Scientist: The target is the VapC45 PIN like domain-containing protein from Streptomyces, possibly just one domain of it: MRGLPPLRLFLDRSTNGDDFVKGVKRLCPDTVSIGERYGVRAAENVGDETWLAETAAEGRICVGADKKILSSSRPTEIAAVLKHRARYLVYANNNLRTVDQLRIFNGLLPDIRELTGTPGPWAYTMSQHGLILTTREELEQRLIRAAERMGMRPQG

The starting design is a 92-residue minibinder: QQFLSMRELIRLLRSAGGLSIPGAIIKAAYLYQAQENKKKGASEEEAKAALKVATEVAQQVAEDYSDDDADEDDLELALQFVMRVVERRQRQ

This is the structural model for those sequences.
Amino acid sequence: MRGLPPLRLFLDRSTNGDDFVKGVKRLCPDTVSIGERYGVRAAENVGDETWLAETAAEGRICVGADKKILSSSRPTEIAAVLKHRARYLVYANNNLRTVDQLRIFNGLLPDIRELTGTPGPWAYTMSQHGLILTTREELEQRLIRAAERMGMRPQG
Amino acid sequence: QQFLSMRELIRLLRSAGGLSIPGAIIKAAYLYQAQENKKKGASEEEAKAALKVATEVAQQVAEDYSDDDADEDDLELALQFVMRVVERRQRQ
Repeated sequence: MRGLPPLRLFLDRSTNGDDFVKGVKRLCPDTVSIGERYGVRAAENVGDETWLAETAAEGRICVGADKKILSSSRPTEIAAVLKHRARYLVYANNNLRTVDQLRIFNGLLPDIRELTGTPGPWAYTMSQHGLILTTREELEQRLIRAAERMGMRPQG
Repeated sequence: QQFLSMRELIRLLRSAGGLSIPGAIIKAAYLYQAQENKKKGASEEEAKAALKVATEVAQQVAEDYSDDDADEDDLELALQFVMRVVERRQRQ
């Protein structure tokens, strides 16, 4: 009880649907979606640097359903997560119905609440099979691998 | 005999080509479990049972990764989920 901050969430563009937002708020009342924070129109254009910086400053854990935010194919997104020391939960399956997303989230909620005391940067992938950590070190390695691909196979 | 890390195994399977994303997850789980069985000196009976469990779990985990754009990071993560579940079952 003592020492763990309460769970506070930020729902990114990939988890901004009305039914999901409503369902998550029933499980975690201190939740804000990107649409609520910036307004529907502005939310489409808000840069990742802006909302990552602001959510980290507020002590919010981010939630998303686009697993590519953690991918070495998207190094700009990984770099932003590292730079802002973001804490991220991402669904492994990007084709889930909302009811399945909420069921998985609810099943993982005790474990997720234990993460509130752990400083970022980190990412966990959520599935019906549990949570798997992607560490800062692994995120940094993904940037290195992305740079190797872009620096190219120069030794062709 | 050489034992490969999860990442090395995935790279080998990706370079060989010809596998769907679910197929790559299932084959990686089988090969990784086979390596673990050899490391532990598992009996023939124990090895067959472990391979069956790993394959069954990999089929379930692969359902999360059926889209076409999974990369090496996604595949390693899928294998980590498989082995997490396999280890959990073995403790019971």

What does the site look like?

Colleague: The target presents strands carrying Thr125 and Ile132, with His129 in the loop between them, and Asn93 in another loop. It also has a largely positive region that includes Lys67, Lys68, Arg142 and Arg145. The binder meets these mainly with its fourth helix and the acidic loop leading into it. All structures and outcomes here come from a prediction model, and none is measured in an assay.

Scientist: The first step is A70T. In the binder's loop, Ala70 only grazes the target's Lys68. What happens?

Colleague: It gives a predicted gain, so A70T enters the working design, against which the next edit is judged. Thr70 just brushes the target's Lys67, while the binder's Asp69 gains a hydrogen bond to the target's Asn94. Threonine may help by shaping the loop, since it makes so little contact itself.

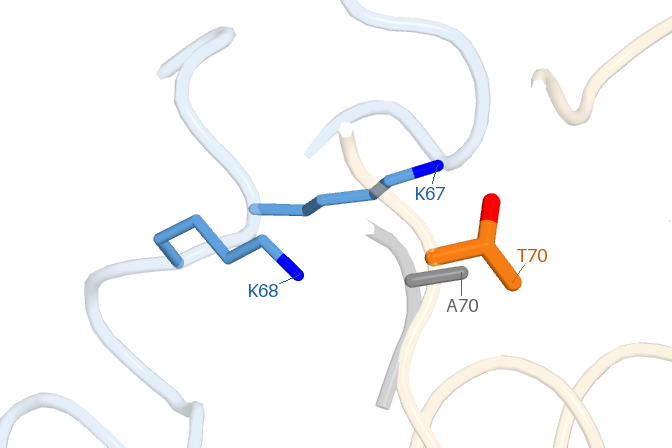
A70T near the target's Lys67 and Lys68, with the old side chain gray, the new one orange and target residues blue. Only one of the repeated predictions is pictured each time, with dashes for its possible hydrogen bonds; some don't hold up in repeat predictions, and the text doesn't count them.

Scientist: What about V85I, in the binder's fourth helix, where Val85 rests against the target's His129?

Colleague: That design is predicted to bind more weakly, so valine stays. Ile85 still meets His129, but the bond from Asp69 to Asn94 disappears. The extra carbon might shift how the helix sits, though the local contacts show no clear cause.

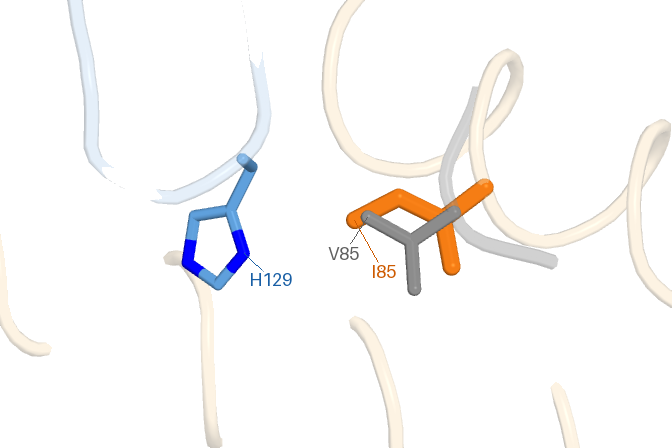
V85I beside the target's His129.

Scientist: In the same helix, the binder's Phe81 lies across the target's Thr125, Ser127 and the stretch from His129 to Ile132. How does F81V fare?

Colleague: The predicted loss is large, and phenylalanine is kept. Val81 reaches only His129 and Ile132, and the binder's Arg7 loses its salt bridge to the target's Glu138. Valine is probably too short to cover the surface that lay under the ring.

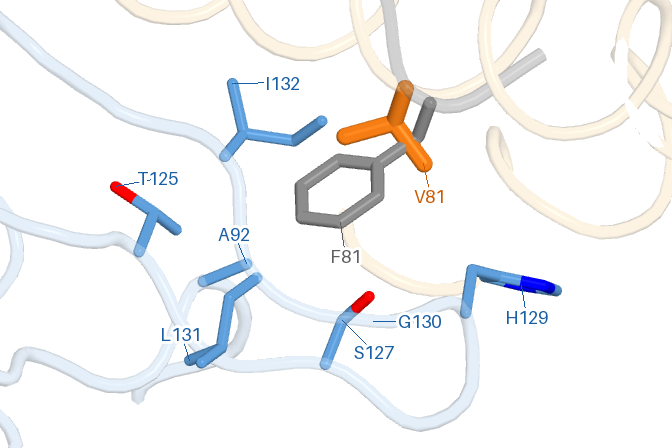
F81V with the target's Thr125, Ser127 and His129 through Ile132.

Scientist: A helical turn earlier, the binder's Leu77 leans on the target's Ile132 in the working design. What does L77V do?

Colleague: It is predicted to bind more tightly and is carried forward alongside A70T. Val77 touches both Thr125 and Ile132. The binder's Tyr65 also settles against the target's Lys67, although the bond from Asp69 to Asn94 is lost, so that bond is evidently dispensable. A nonpolar side chain that branches close to the backbone may fit these strands better.

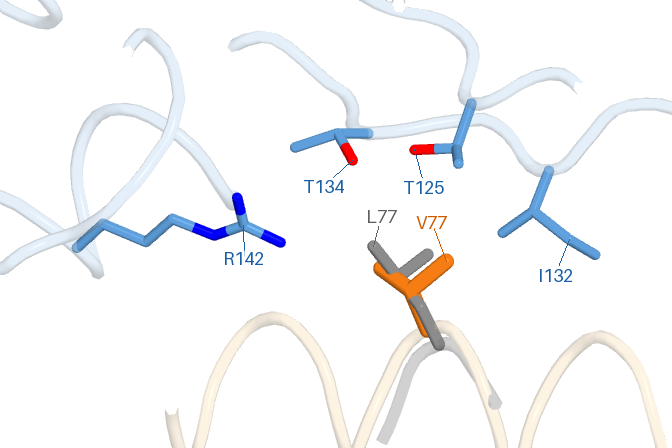
L77V near the target's Thr125, Ile132, Thr134 and Arg142.

Scientist: Then V77Q replaces that valine, with its contacts to Thr125 and Ile132. What is the result?

Colleague: A predicted loss, which leaves Val77 in place. Gln77 touches Thr125 and hydrogen-bonds to it, but gives up Ile132, and Tyr65 comes away from Lys67. A polar group must shed water to bond at an interface, so the new bond probably fails to repay the lost nonpolar contact.

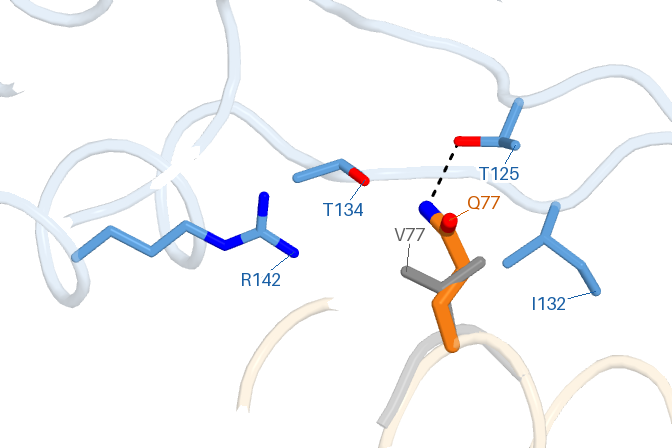
V77Q with the target's Thr125, Ile132, Thr134 and Arg142.

Scientist: The binder's Arg84, also in the fourth helix, hydrogen-bonds to the backbone of the target's Leu131 and lies against Ile132. What comes of R84N?

Colleague: Predicted binding is about the same, and the working design keeps arginine. The shorter Asn84 only skims Leu131 and Ile132, without the hydrogen bond. Arginine's contacts seem to add little overall, perhaps because holding a long, flexible side chain still has its own cost.

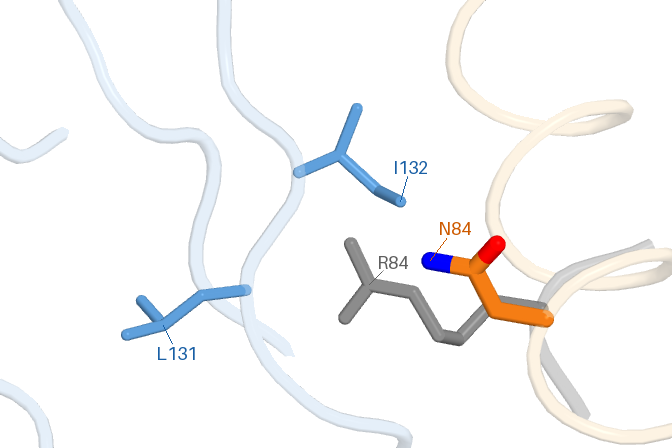
R84N beside the target's Leu131 and Ile132.

Scientist: In the binder's third helix, Asp64 touches the target's Asn93 and hydrogen-bonds to it. How about D64E?

Colleague: The model predicts weaker binding, so aspartate remains. Glu64 keeps the Asn93 contacts and adds a hydrogen bond to the target's Gln128, while Asp69 gains a backbone hydrogen bond with Lys67. Those additions don't explain a loss. Possibly the shorter aspartate reaches Asn93 with less strain.

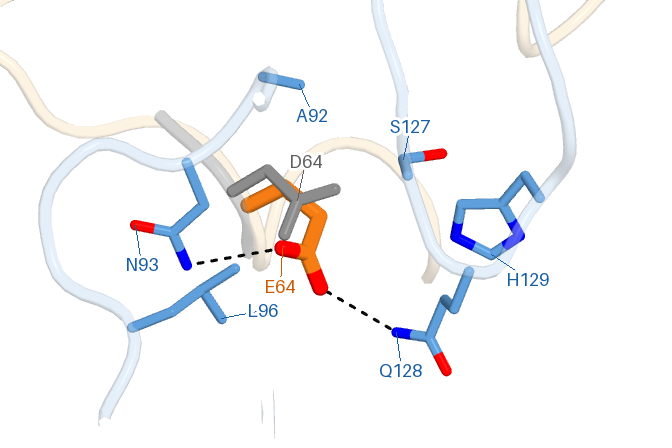
D64E among the target's Ala92, Asn93, Ser127, Gln128 and His129.

Scientist: Back at the binder's Val77, against the target's Thr125 and Ile132, what does V77I give?

Colleague: No real change is predicted, and valine stays. Ile77 touches the same residues. Isoleucine is as large as leucine but branches like valine, which suggests that shape matters more than size here.

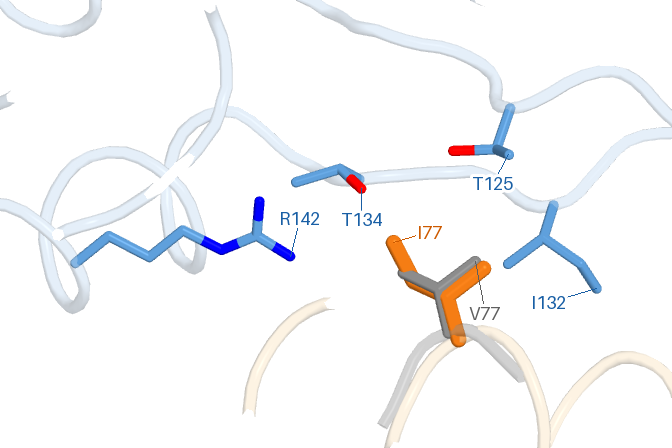
V77I near the target's Thr125, Ile132, Thr134 and Arg142.

Scientist: The binder's Thr70 now makes only glancing contact with the target's Lys68. What happens with T70M?

Colleague: It brings a large predicted loss and is dropped. Met70 merely brushes Lys67 and Lys68. Elsewhere, Tyr65 gains contact with the target's Ala92, but Asp64 loses its hydrogen bond to Asn93 and Asp69 loses a salt bridge with Lys67. As with A70T, the effect seems indirect: a long side chain may rearrange the loop and displace nearby polar groups.

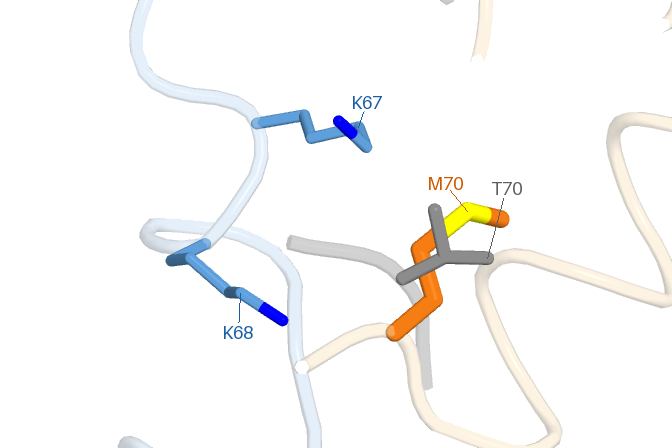
T70M beside the target's Lys67 and Lys68.

Scientist: In the binder's first helix, Arg11 just reaches the target's Arg145, a like charge. What does R11I do?

Colleague: The prediction hardly moves, so the edit is not kept. Ile11 has no lasting contact with the target, and Arg7 loses its salt bridge to Glu138. Either relief from repulsion offsets that loss, or neither matters much.

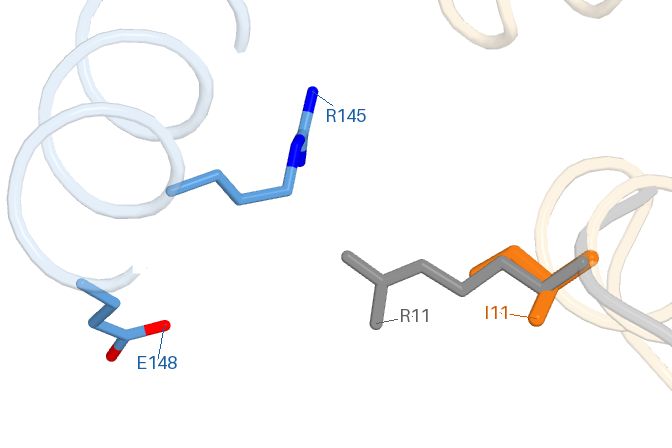
R11I near the target's Arg145 and Glu148.

Scientist: What about F81L, at the binder's ring that spans the target's Thr125, Ser127 and His129 through Ile132?

Colleague: This is a predicted loss, milder than with valine, and Phe81 stays. Leu81 holds His129, Gly130 and Ile132 but misses Thr125, Ser127 and Leu131. It likely covers the patch better than valine and less well than the flat ring.

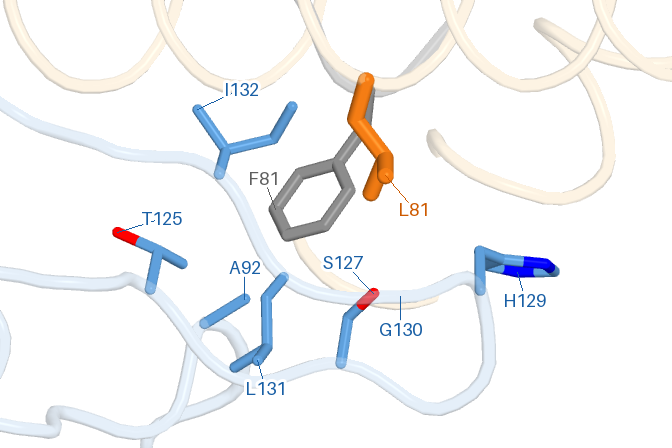
F81L with the target's Thr125, Ser127 and His129 through Ile132.

Scientist: And F81M, replacing the same ring on that patch?

Colleague: It is predicted to bind about as well, and the working design is unchanged. Met81 touches the same residues as leucine did, so the contacts alone can't account for the difference. Its longer, unbranched chain may mold to the surface more easily.

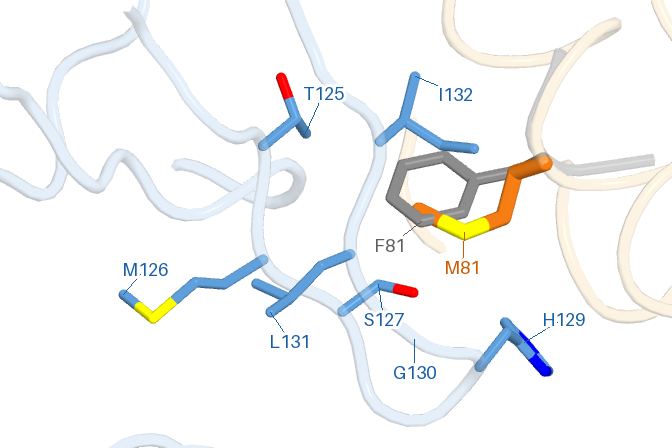
F81M with the target's Thr125 through Ser127 and His129 through Ile132.

Scientist: Gln60, in the binder's third helix, makes faint contact with the target's His129. How does Q60L turn out?

Colleague: Predicted binding stays level, and glutamine is retained. Leu60 is just as marginal against His129, so it probably buries too little surface to benefit from being nonpolar.

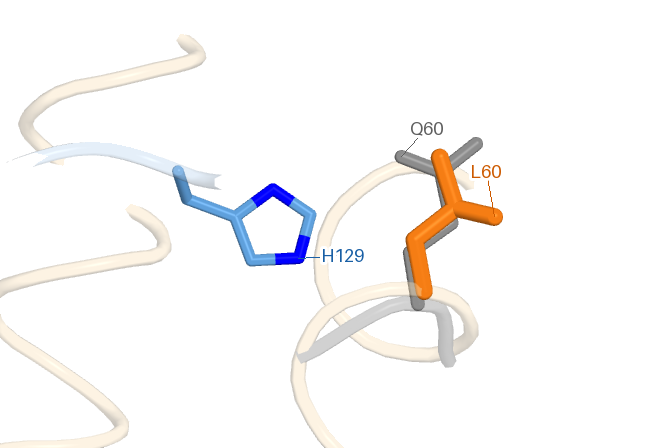
Q60L beside the target's His129.

Scientist: The binder's Gln80, in the fourth helix, rests on the target's Ile132. What follows from Q80K?

Colleague: There is neither a clear predicted gain nor a loss, so Gln80 remains. Lys80 also lies against Ile132 and forms no salt bridge with the target's nearby Glu138. The carbon stem that both side chains share probably supplies the contact.

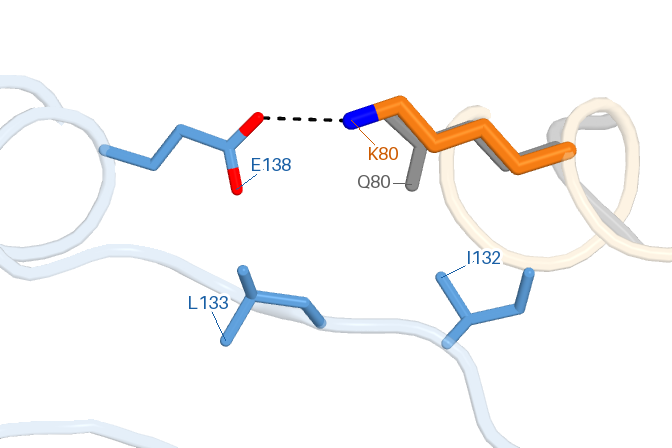
Q80K near the target's Ile132, Leu133 and Glu138.

Scientist: What does R11K do, where the binder's Arg11 grazes the target's Arg145?

Colleague: Again the prediction is essentially unchanged, and arginine stays. Lys11 makes no persistent contact with the target. With or without a charge, this position seems peripheral.

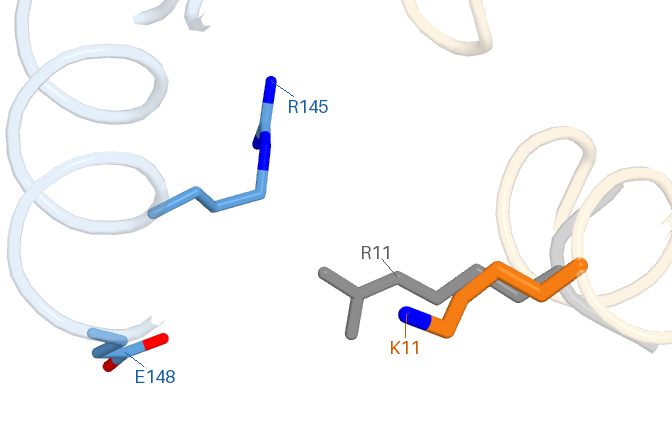
R11K near the target's Arg145 and Glu148.

Scientist: Which design comes out best overall?

Colleague: The one with A70T+L77V, which has a confidently modelled interface and a large predicted gain over the start: QQFLSMRELIRLLRSAGGLSIPGAIIKAAYLYQAQENKKKGASEEEAKAALKVATEVAQQVAEDYSDDDTDEDDLEVALQFVMRVVERRQRQ

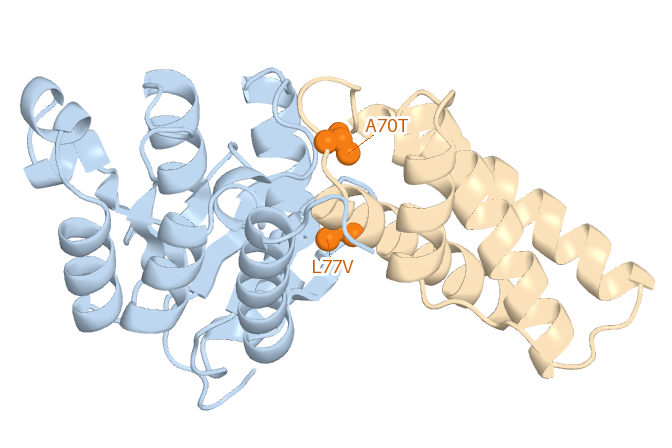
The final complex, with the target pale blue, the binder pale orange and the side chains changed by A70T+L77V as orange spheres.

Scientist: So what does this target want from a binder?

Colleague: The predictions favor well-fitted nonpolar side chains over the target's Thr125, His129 and Ile132. On the binder, that means phenylalanine or methionine at 81, valine or isoleucine at 77, and valine at 85.

They also favor threonine at 70, within an acidic stretch facing the target's positive residues. In the final model, the binder's Asp69 pairs with Lys67, Asp74 with Lys68, and Asp73 with Arg142 and Arg145, though no step edits those aspartates. Aspartate is preferred at 64, opposite the target's Asn93. Binder positions 11, 60, 80 and 84 tolerate the replacements tried, without predicted benefit.

The predictions disfavor valine or leucine at 81, glutamine or leucine at 77, and the longer side chains tried at 64, 70 and 85. At this site, they suggest choosing for fit over adding a hydrogen bond.